User: The target is Large polyvalent protein-associated domain-containing protein, from Bacillota.

Target sequence: MNTRICYLYRDSDNYKVHNMCVIHGELTDSQIDQILECCDMGEYFIPSQVGLPERKFDEFDSERDHCWFELNRDGFESCNQEADTFLTAEQLTANFQACKNNWRDDLAPNGMEGPTL

Starting binder: QSSGEIEKKLKFTRAGFDFELEVDKEGNSILKISLSDSFYERLSKPRPPGEEPDLKNFQNLFAFKKNGLRIMADIGLDPETGEVTIIKHQVKRL

In silico complex, binder last:
Amino acid sequence: MNTRICYLYRDSDNYKVHNMCVIHGELTDSQIDQILECCDMGEYFIPSQVGLPERKFDEFDSERDHCWFELNRDGFESCNQEADTFLTAEQLTANFQACKNNWRDDLAPNGMEGPTL
Amino acid sequence: QSSGEIEKKLKFTRAGFDFELEVDKEGNSILKISLSDSFYERLSKPRPPGEEPDLKNFQNLFAFKKNGLRIMADIGLDPETGEVTIIKHQVKRL
């Protein structure tokens, strides 16, 4: 049994990209509670910082885009699908815990304000 | 909800919405968001591949930096009345 995780990118004009990733193992209700508690304002996270893929629009729009994706309890579902990544339920939970109150929200284009040399 | 000494006052338009923001020295903020005259002009500029906007359940997430502040706001818009409701917001100094 694995976990399918669905999460949403939504720009400031309410255009949406649905994201999905299957991880190894089942998340317990306690782990899901912890994950959501680690999200900014209980809902927002940055998938690349927890090891999940990010799907947005192909071209960046400086007025519409940002780095935040939405996660809620309805996005978690146990499944028999093969995992899309090496990430486990335990590793994902630990990754969210490490990001709690420590999300690197640069607010630069696509959240990539790191060094550009 | 700001009741302290005001440190910053901002008025600006972004993404089809007018923002009014006051931040006191204690970090408390009052944020007002309303529909801008340019809102409908923006709807004529759809995004490449993705879902079309759902105007019946229009919800917007704004996340940007302005004048040394980090602003994040989740709002609802009633497209029939133009009324904006702020669901959640966060304003932090950089």

All structures and changes in binding here are computed predictions, not measurements.

The first round edits the binder with R14Y/E51K. R14 hydrogen-bonds to the backbone of target S62, and E51 grazes target Y15 and K16. What happens?

Reply: The pair comes out ahead in the prediction and becomes the template for further edits. Y14 keeps the hydrogen bond and rests against target E63 and L117, while K51 bonds through its backbone to target Y15. Added ring packing may help, though either edit could be responsible.

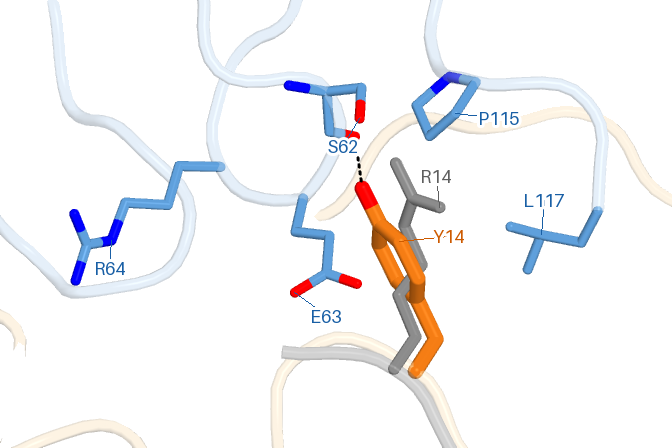
R14Y, old side chain gray and new orange, with target S62, E63 and L117 in blue. These views use one predicted model apiece and draw its polar contacts as dashes; some don't hold up in repeat predictions, and the text doesn't count them.

User: What about P53F/M72I? Loop residue P53 touches target Y15, and strand residue M72 lies against target M41, Y44 and W68.

Reply: This is expected to be a far weaker binder, so the template stays. F53 finds no steady partner, and I72 loses target Y44. A branched side chain may fit that hydrophobic patch less well than flexible methionine.

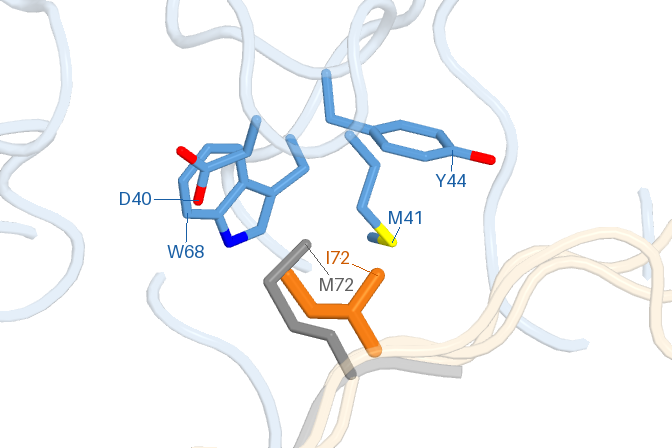
M72I beside target M41, Y44 and W68.

User: F62L/K65R changes one strand. F62 touches target S12, while K65 pairs with target E113 and contacts P115 through L117.

Reply: The result is expected to be a stronger binder and becomes the template. L62 still touches target S12, while R65 forms a salt bridge with target D105 and meets D106. Arginine may suit that acidic loop, or leucine may fit more easily.

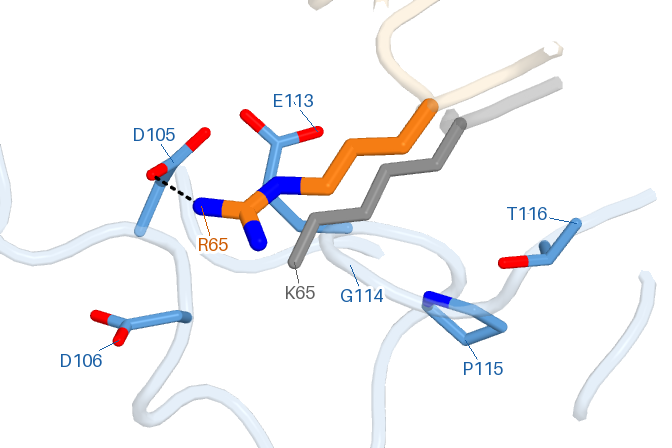
K65R near target D105, D106 and E113.

User: And M72V/K88F? M72 covers the hydrophobic patch, and strand residue K88 contacts target M41 and pairs with E43.

Reply: It falls far behind in the prediction and is dropped. No reliable bound arrangement emerges, so new contacts are unknown. Shortening methionine while removing a salt bridge plausibly undermines this patch.

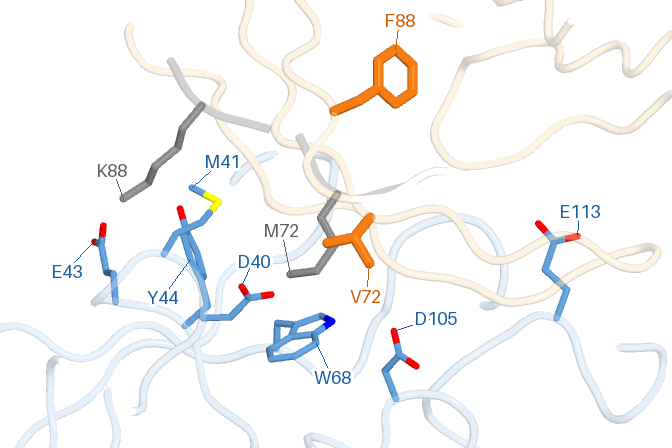
M72V/K88F with target M41, E43, Y44 and W68.

User: How does Y14H/F64I fare? Strand residue Y14 now rests on target M112, which F64 only brushes.

Reply: A weaker binder is expected, and the template stands. Neither new residue holds a steady contact, and binder R42 loses its bonds to target E63 and R64. The smaller side chains may offer too little packing surface.

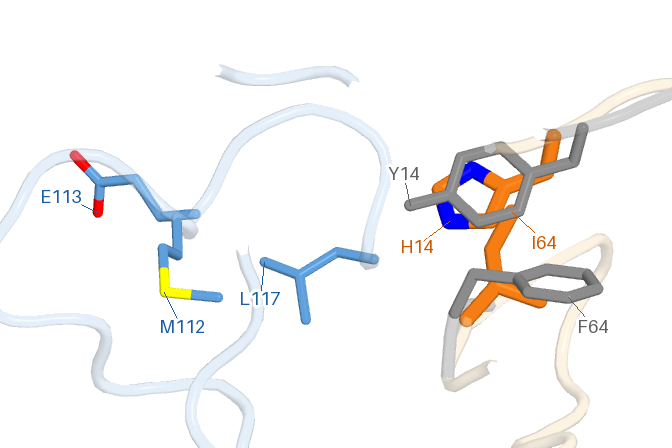
Y14H/F64I near target M112, E113 and L117.

User: Consider Y14R/L61R. Y14 touches target M112, and strand residue L61 sits against target Y44 and W68.

Reply: This comes out behind in the prediction and is set aside. R14 and R61 gain salt bridges to target E63 and D40 respectively, but binder R65 loses its bridge to target D105. Placing charge against aromatic rings might cost more than the new pairs repay.

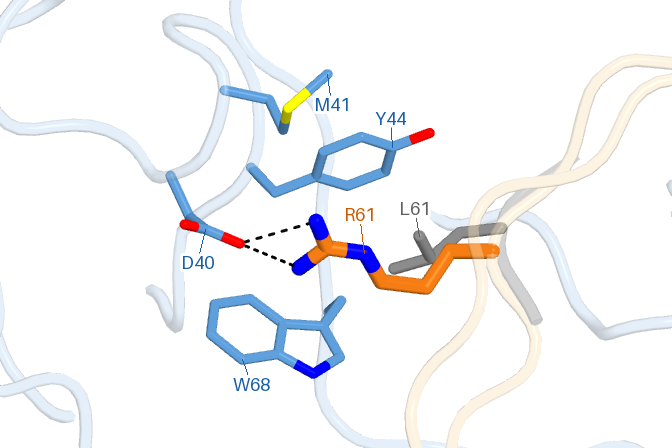
L61R with target D40, Y44 and W68.

User: What of D54N/R65Q? Loop residue D54 bonds to target N14 and K16, and R65 pairs with target D105.

Reply: It is expected to bind more weakly, so neither edit stays. N54 has no steady contact, while Q65 makes backbone bonds with target P115 and L117. Losing both salt bridges is a possible cause.

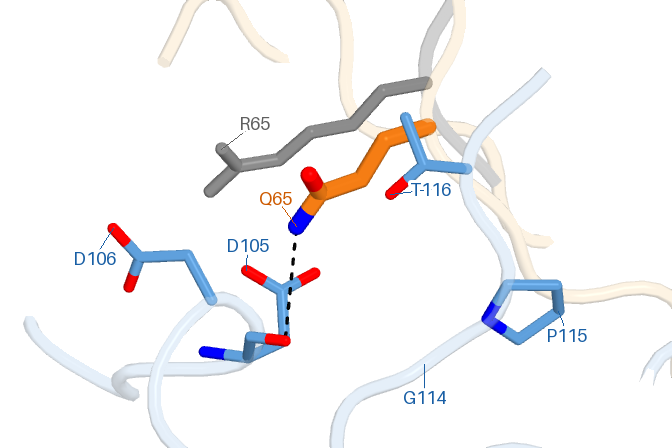
R65Q near target D105, D106 and P115.

User: And F17L/R42K? Strand residue F17 grazes target S12, while helix residue R42 forms salt bridges with target D13 and E63.

Reply: The prediction puts it behind the template, which stays. L17 makes no lasting contact, and K42 keeps the salt bridge to target D13 but not E63. Arginine's broader charged group probably spans two acids better.

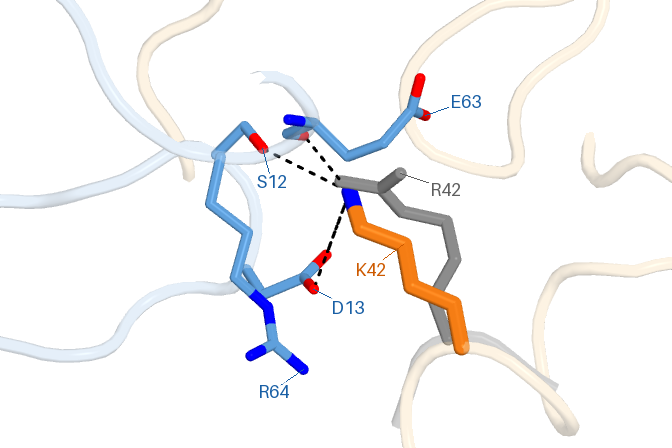
R42K beside target D13, E63 and R64.

User: Take R47M/H89F. Loop residue R47 pairs with target D11 and D65 and lies against Y15, F57 and R64. Strand residue H89 brushes target M41.

Reply: A much weaker binder is expected, and both edits are discarded. M47 retains only target Y15, while F89 remains marginal. Binder K51 takes over target D11 and F57, but the rearranged loop apparently compensates poorly.

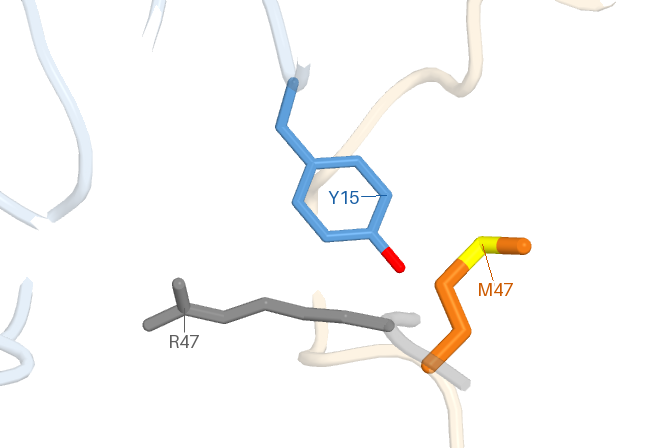
R47M near target Y15, with the old binder overlaid on the new pose.

User: What does F58M/A63L do? Loop residue F58 rests on target D13 and N14, and strand residue A63 just reaches target W68.

Reply: It lands far behind in the prediction, leaving the template unchanged. M58 keeps the same partners and L63 packs against target W68, but binder R42 loses its bonds to target E63 and R64. Bulk at 63 may shift the binder.

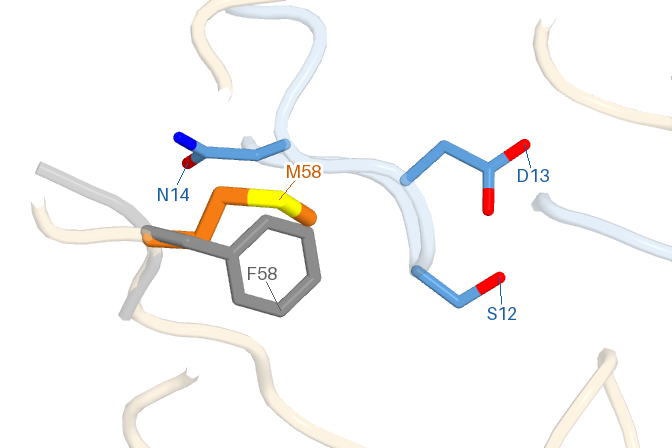
F58M with target S12, D13 and N14.

User: How about N60A/Q90K, both on strands? N60 hydrogen-bonds to the backbone of target D11 and S12, and Q90 touches target M41.

Reply: This comes out ahead in the prediction and is the new template. A60 sits against target S12, and K90 adds a salt bridge to target D40. That charge pair may help, and alanine may let the strand settle closer; their effects aren't separated.

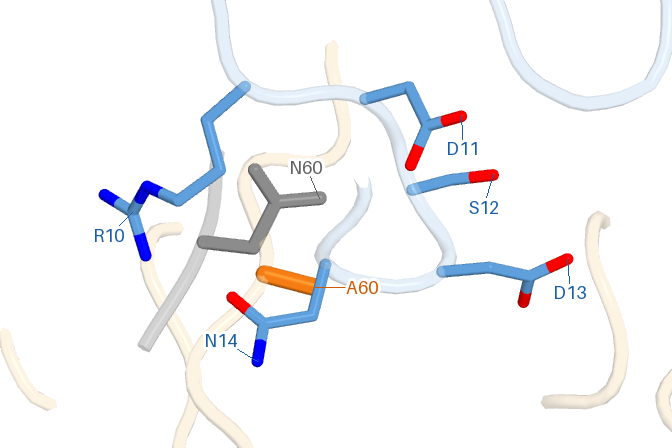
N60A beside target D11, S12 and D13.

User: And F64W/K66W? Both strand residues now touch target L117, and F64 also meets target P115.

Reply: Expected binding is far weaker, so the template holds. W64 only grazes target M112, W66 lies on target G114 and P115, and binder L61 loses its backbone pairing with target D11. Two bulky rings may displace the strand.

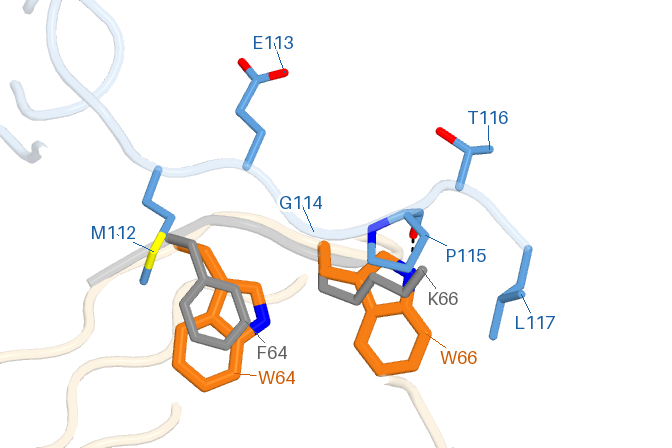
F64W/K66W near target M112, G114, P115 and L117.

User: What about Y14R/L61Y? Y14 now contacts target S62, E63 and L117. L61 touches target Y44 and H66, besides pairing with D11.

Reply: The pair trails far behind in the prediction and is dropped. R14 keeps only target S62. Y61 adds target M41 and W68 but loses the backbone pairing, which, along with the lost packing at 14, may explain the decline.

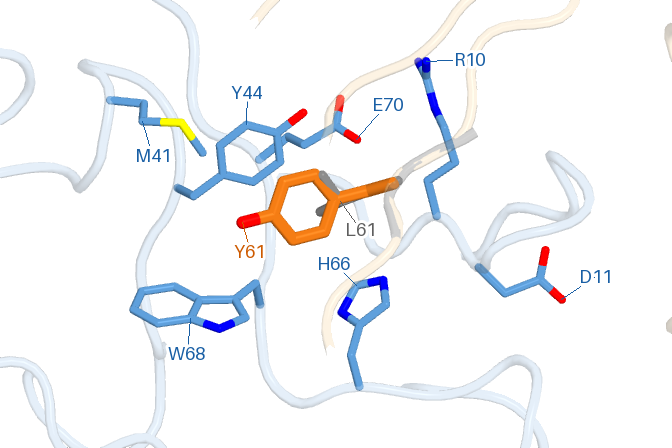
L61Y among target M41, Y44, H66 and W68.

User: With those same starting contacts, what does Y14F/L61F give?

Reply: It comes out about level in the prediction, so the template is retained. F14 packs against target E63 and P115. F61 meets target Y44, H66 and W68 and preserves the D11 pairing. Nonpolar rings seem tolerable at both positions.

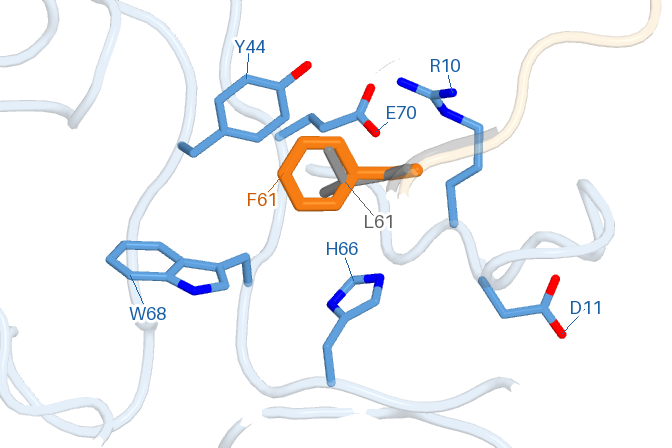
L61F with target D11, Y44, H66 and W68.

User: And A60L/L62F, where both old residues touch target S12?

Reply: This is expected to be a far weaker binder and isn't kept. Both still touch S12, and L60 reaches target D13 and N14, but binder L61 loses its backbone bonds to target D11 and H66. Larger neighbors probably wedge the strand away.

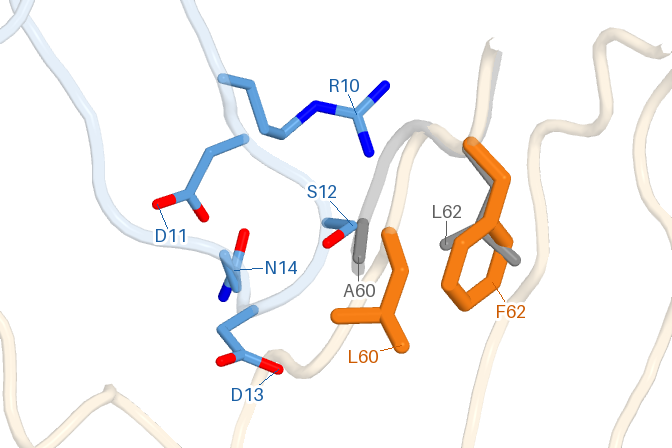
A60L/L62F beside target S12, D13 and N14.

User: Consider N57T/R65Q. Loop residue N57 bonds through its backbone to target N14. R65 contacts target D105, D106 and P115 through L117.

Reply: Predicted binding is essentially unchanged, and so is the template. T57 only brushes target N14, while Q65 hydrogen-bonds to target T116. The salt bridge at 65 thus seems dispensable here, hinting that D54N mattered in the earlier pairing.

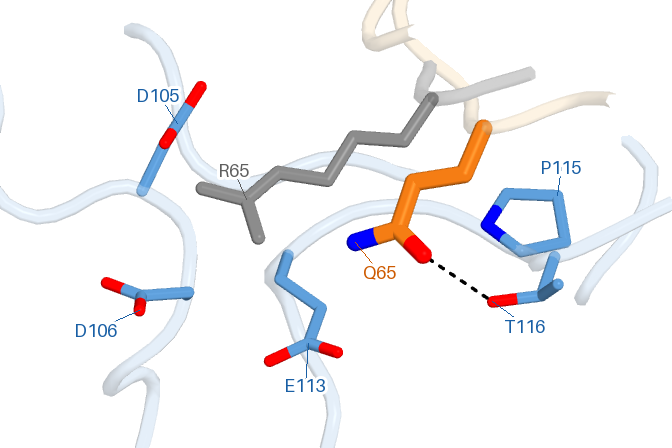
R65Q near target D105 and T116.

User: What happens with A60W/R65Y? A60 sits on target S12, and R65 pairs with target D105.

Reply: The prediction places it far behind, so it is discarded. W60 shifts to target D13 and N14, while Y65 bonds to the backbone of target D105 and touches G114. Crowding at 60 is again a plausible cause.

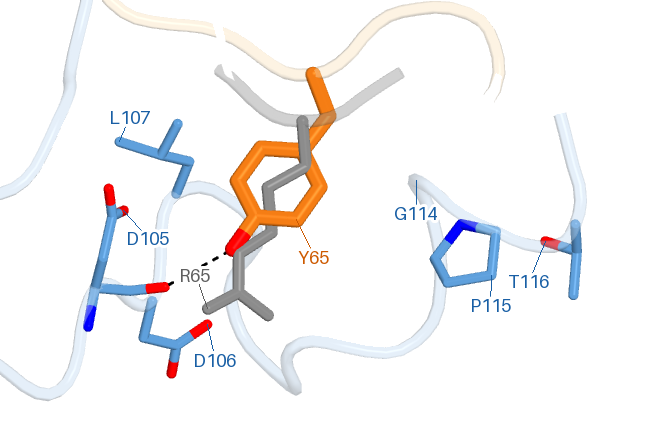
R65Y with target D105, D106 and G114.

User: And R47T/K66I? R47 holds its network around target D11 and D65, and K66 touches target L117.

Reply: It is expected to bind about equally well, and the template remains. T47 merely grazes target R64, and I66 keeps target L117. Binder K51 gains a salt bridge to target D65, perhaps compensating, though the contacts don't explain why R47M/H89F fares so differently.

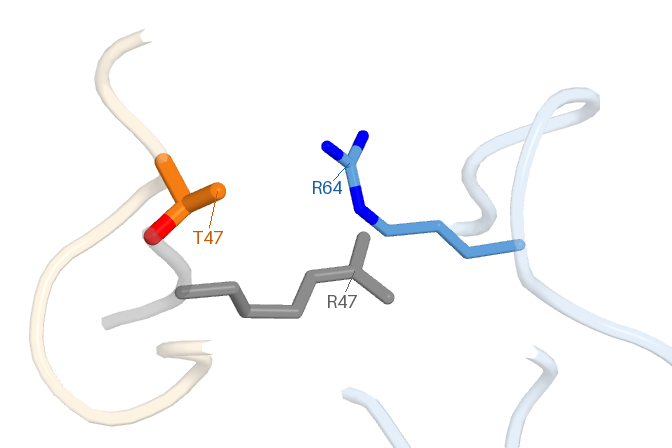
R47T near target R64, with the old binder overlaid on the new pose.

User: How does Y14V/A63M do? Y14 contacts target S62, E63 and L117, and A63 touches target H66.

Reply: It comes out behind in the prediction and is not adopted. V14 has no steady contact, while M63 adds target W68. Losing the ring, crowding the strand, or both may outweigh that gain.

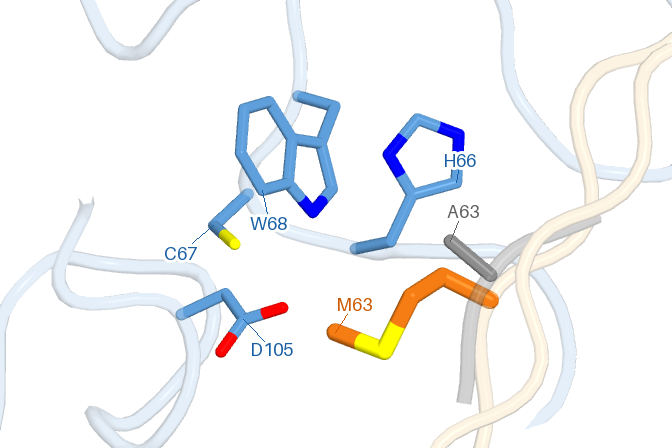
A63M beside target H66 and W68.

User: Which design is best overall, and what does this target want?

Reply: The template carrying R14Y/E51K/N60A/F62L/K65R/Q90K is best, and is expected to be a far stronger binder than the start, with a confidently predicted interface.

Final binder: QSSGEIEKKLKFTYAGFDFELEVDKEGNSILKISLSDSFYERLSKPRPPGKEPDLKNFQALLAFRKNGLRIMADIGLDPETGEVTIIKHKVKRL

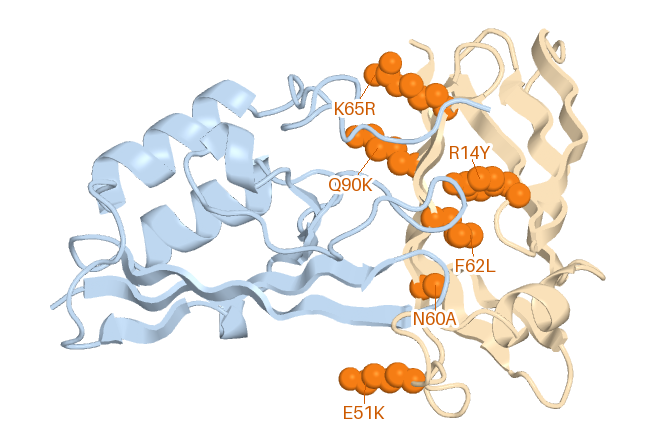
The final complex, target pale blue and binder pale orange, with side chains changed from the start as orange spheres.

Because edits come in pairs, preferences at single positions are inferences. The predictions favor a close-fitting binder strand, with alanine at 60 and 63, leucine at 62, and leucine or phenylalanine at 61, whose backbone pairs with target D11. They also favor tyrosine or phenylalanine at 14, and methionine at 72 against target M41, Y44 and W68.

Around this core, they favor positive side chains facing target acids: binder R42 with D13 and E63, binder K88 with E43, and binder K90 with D40. Binder R47 and R65 make many contacts but appear replaceable in some combinations. The predictions disfavor bulk at 60 or 63, tryptophans at both 64 and 66, arginine or tyrosine at 61, and short branched residues at 72.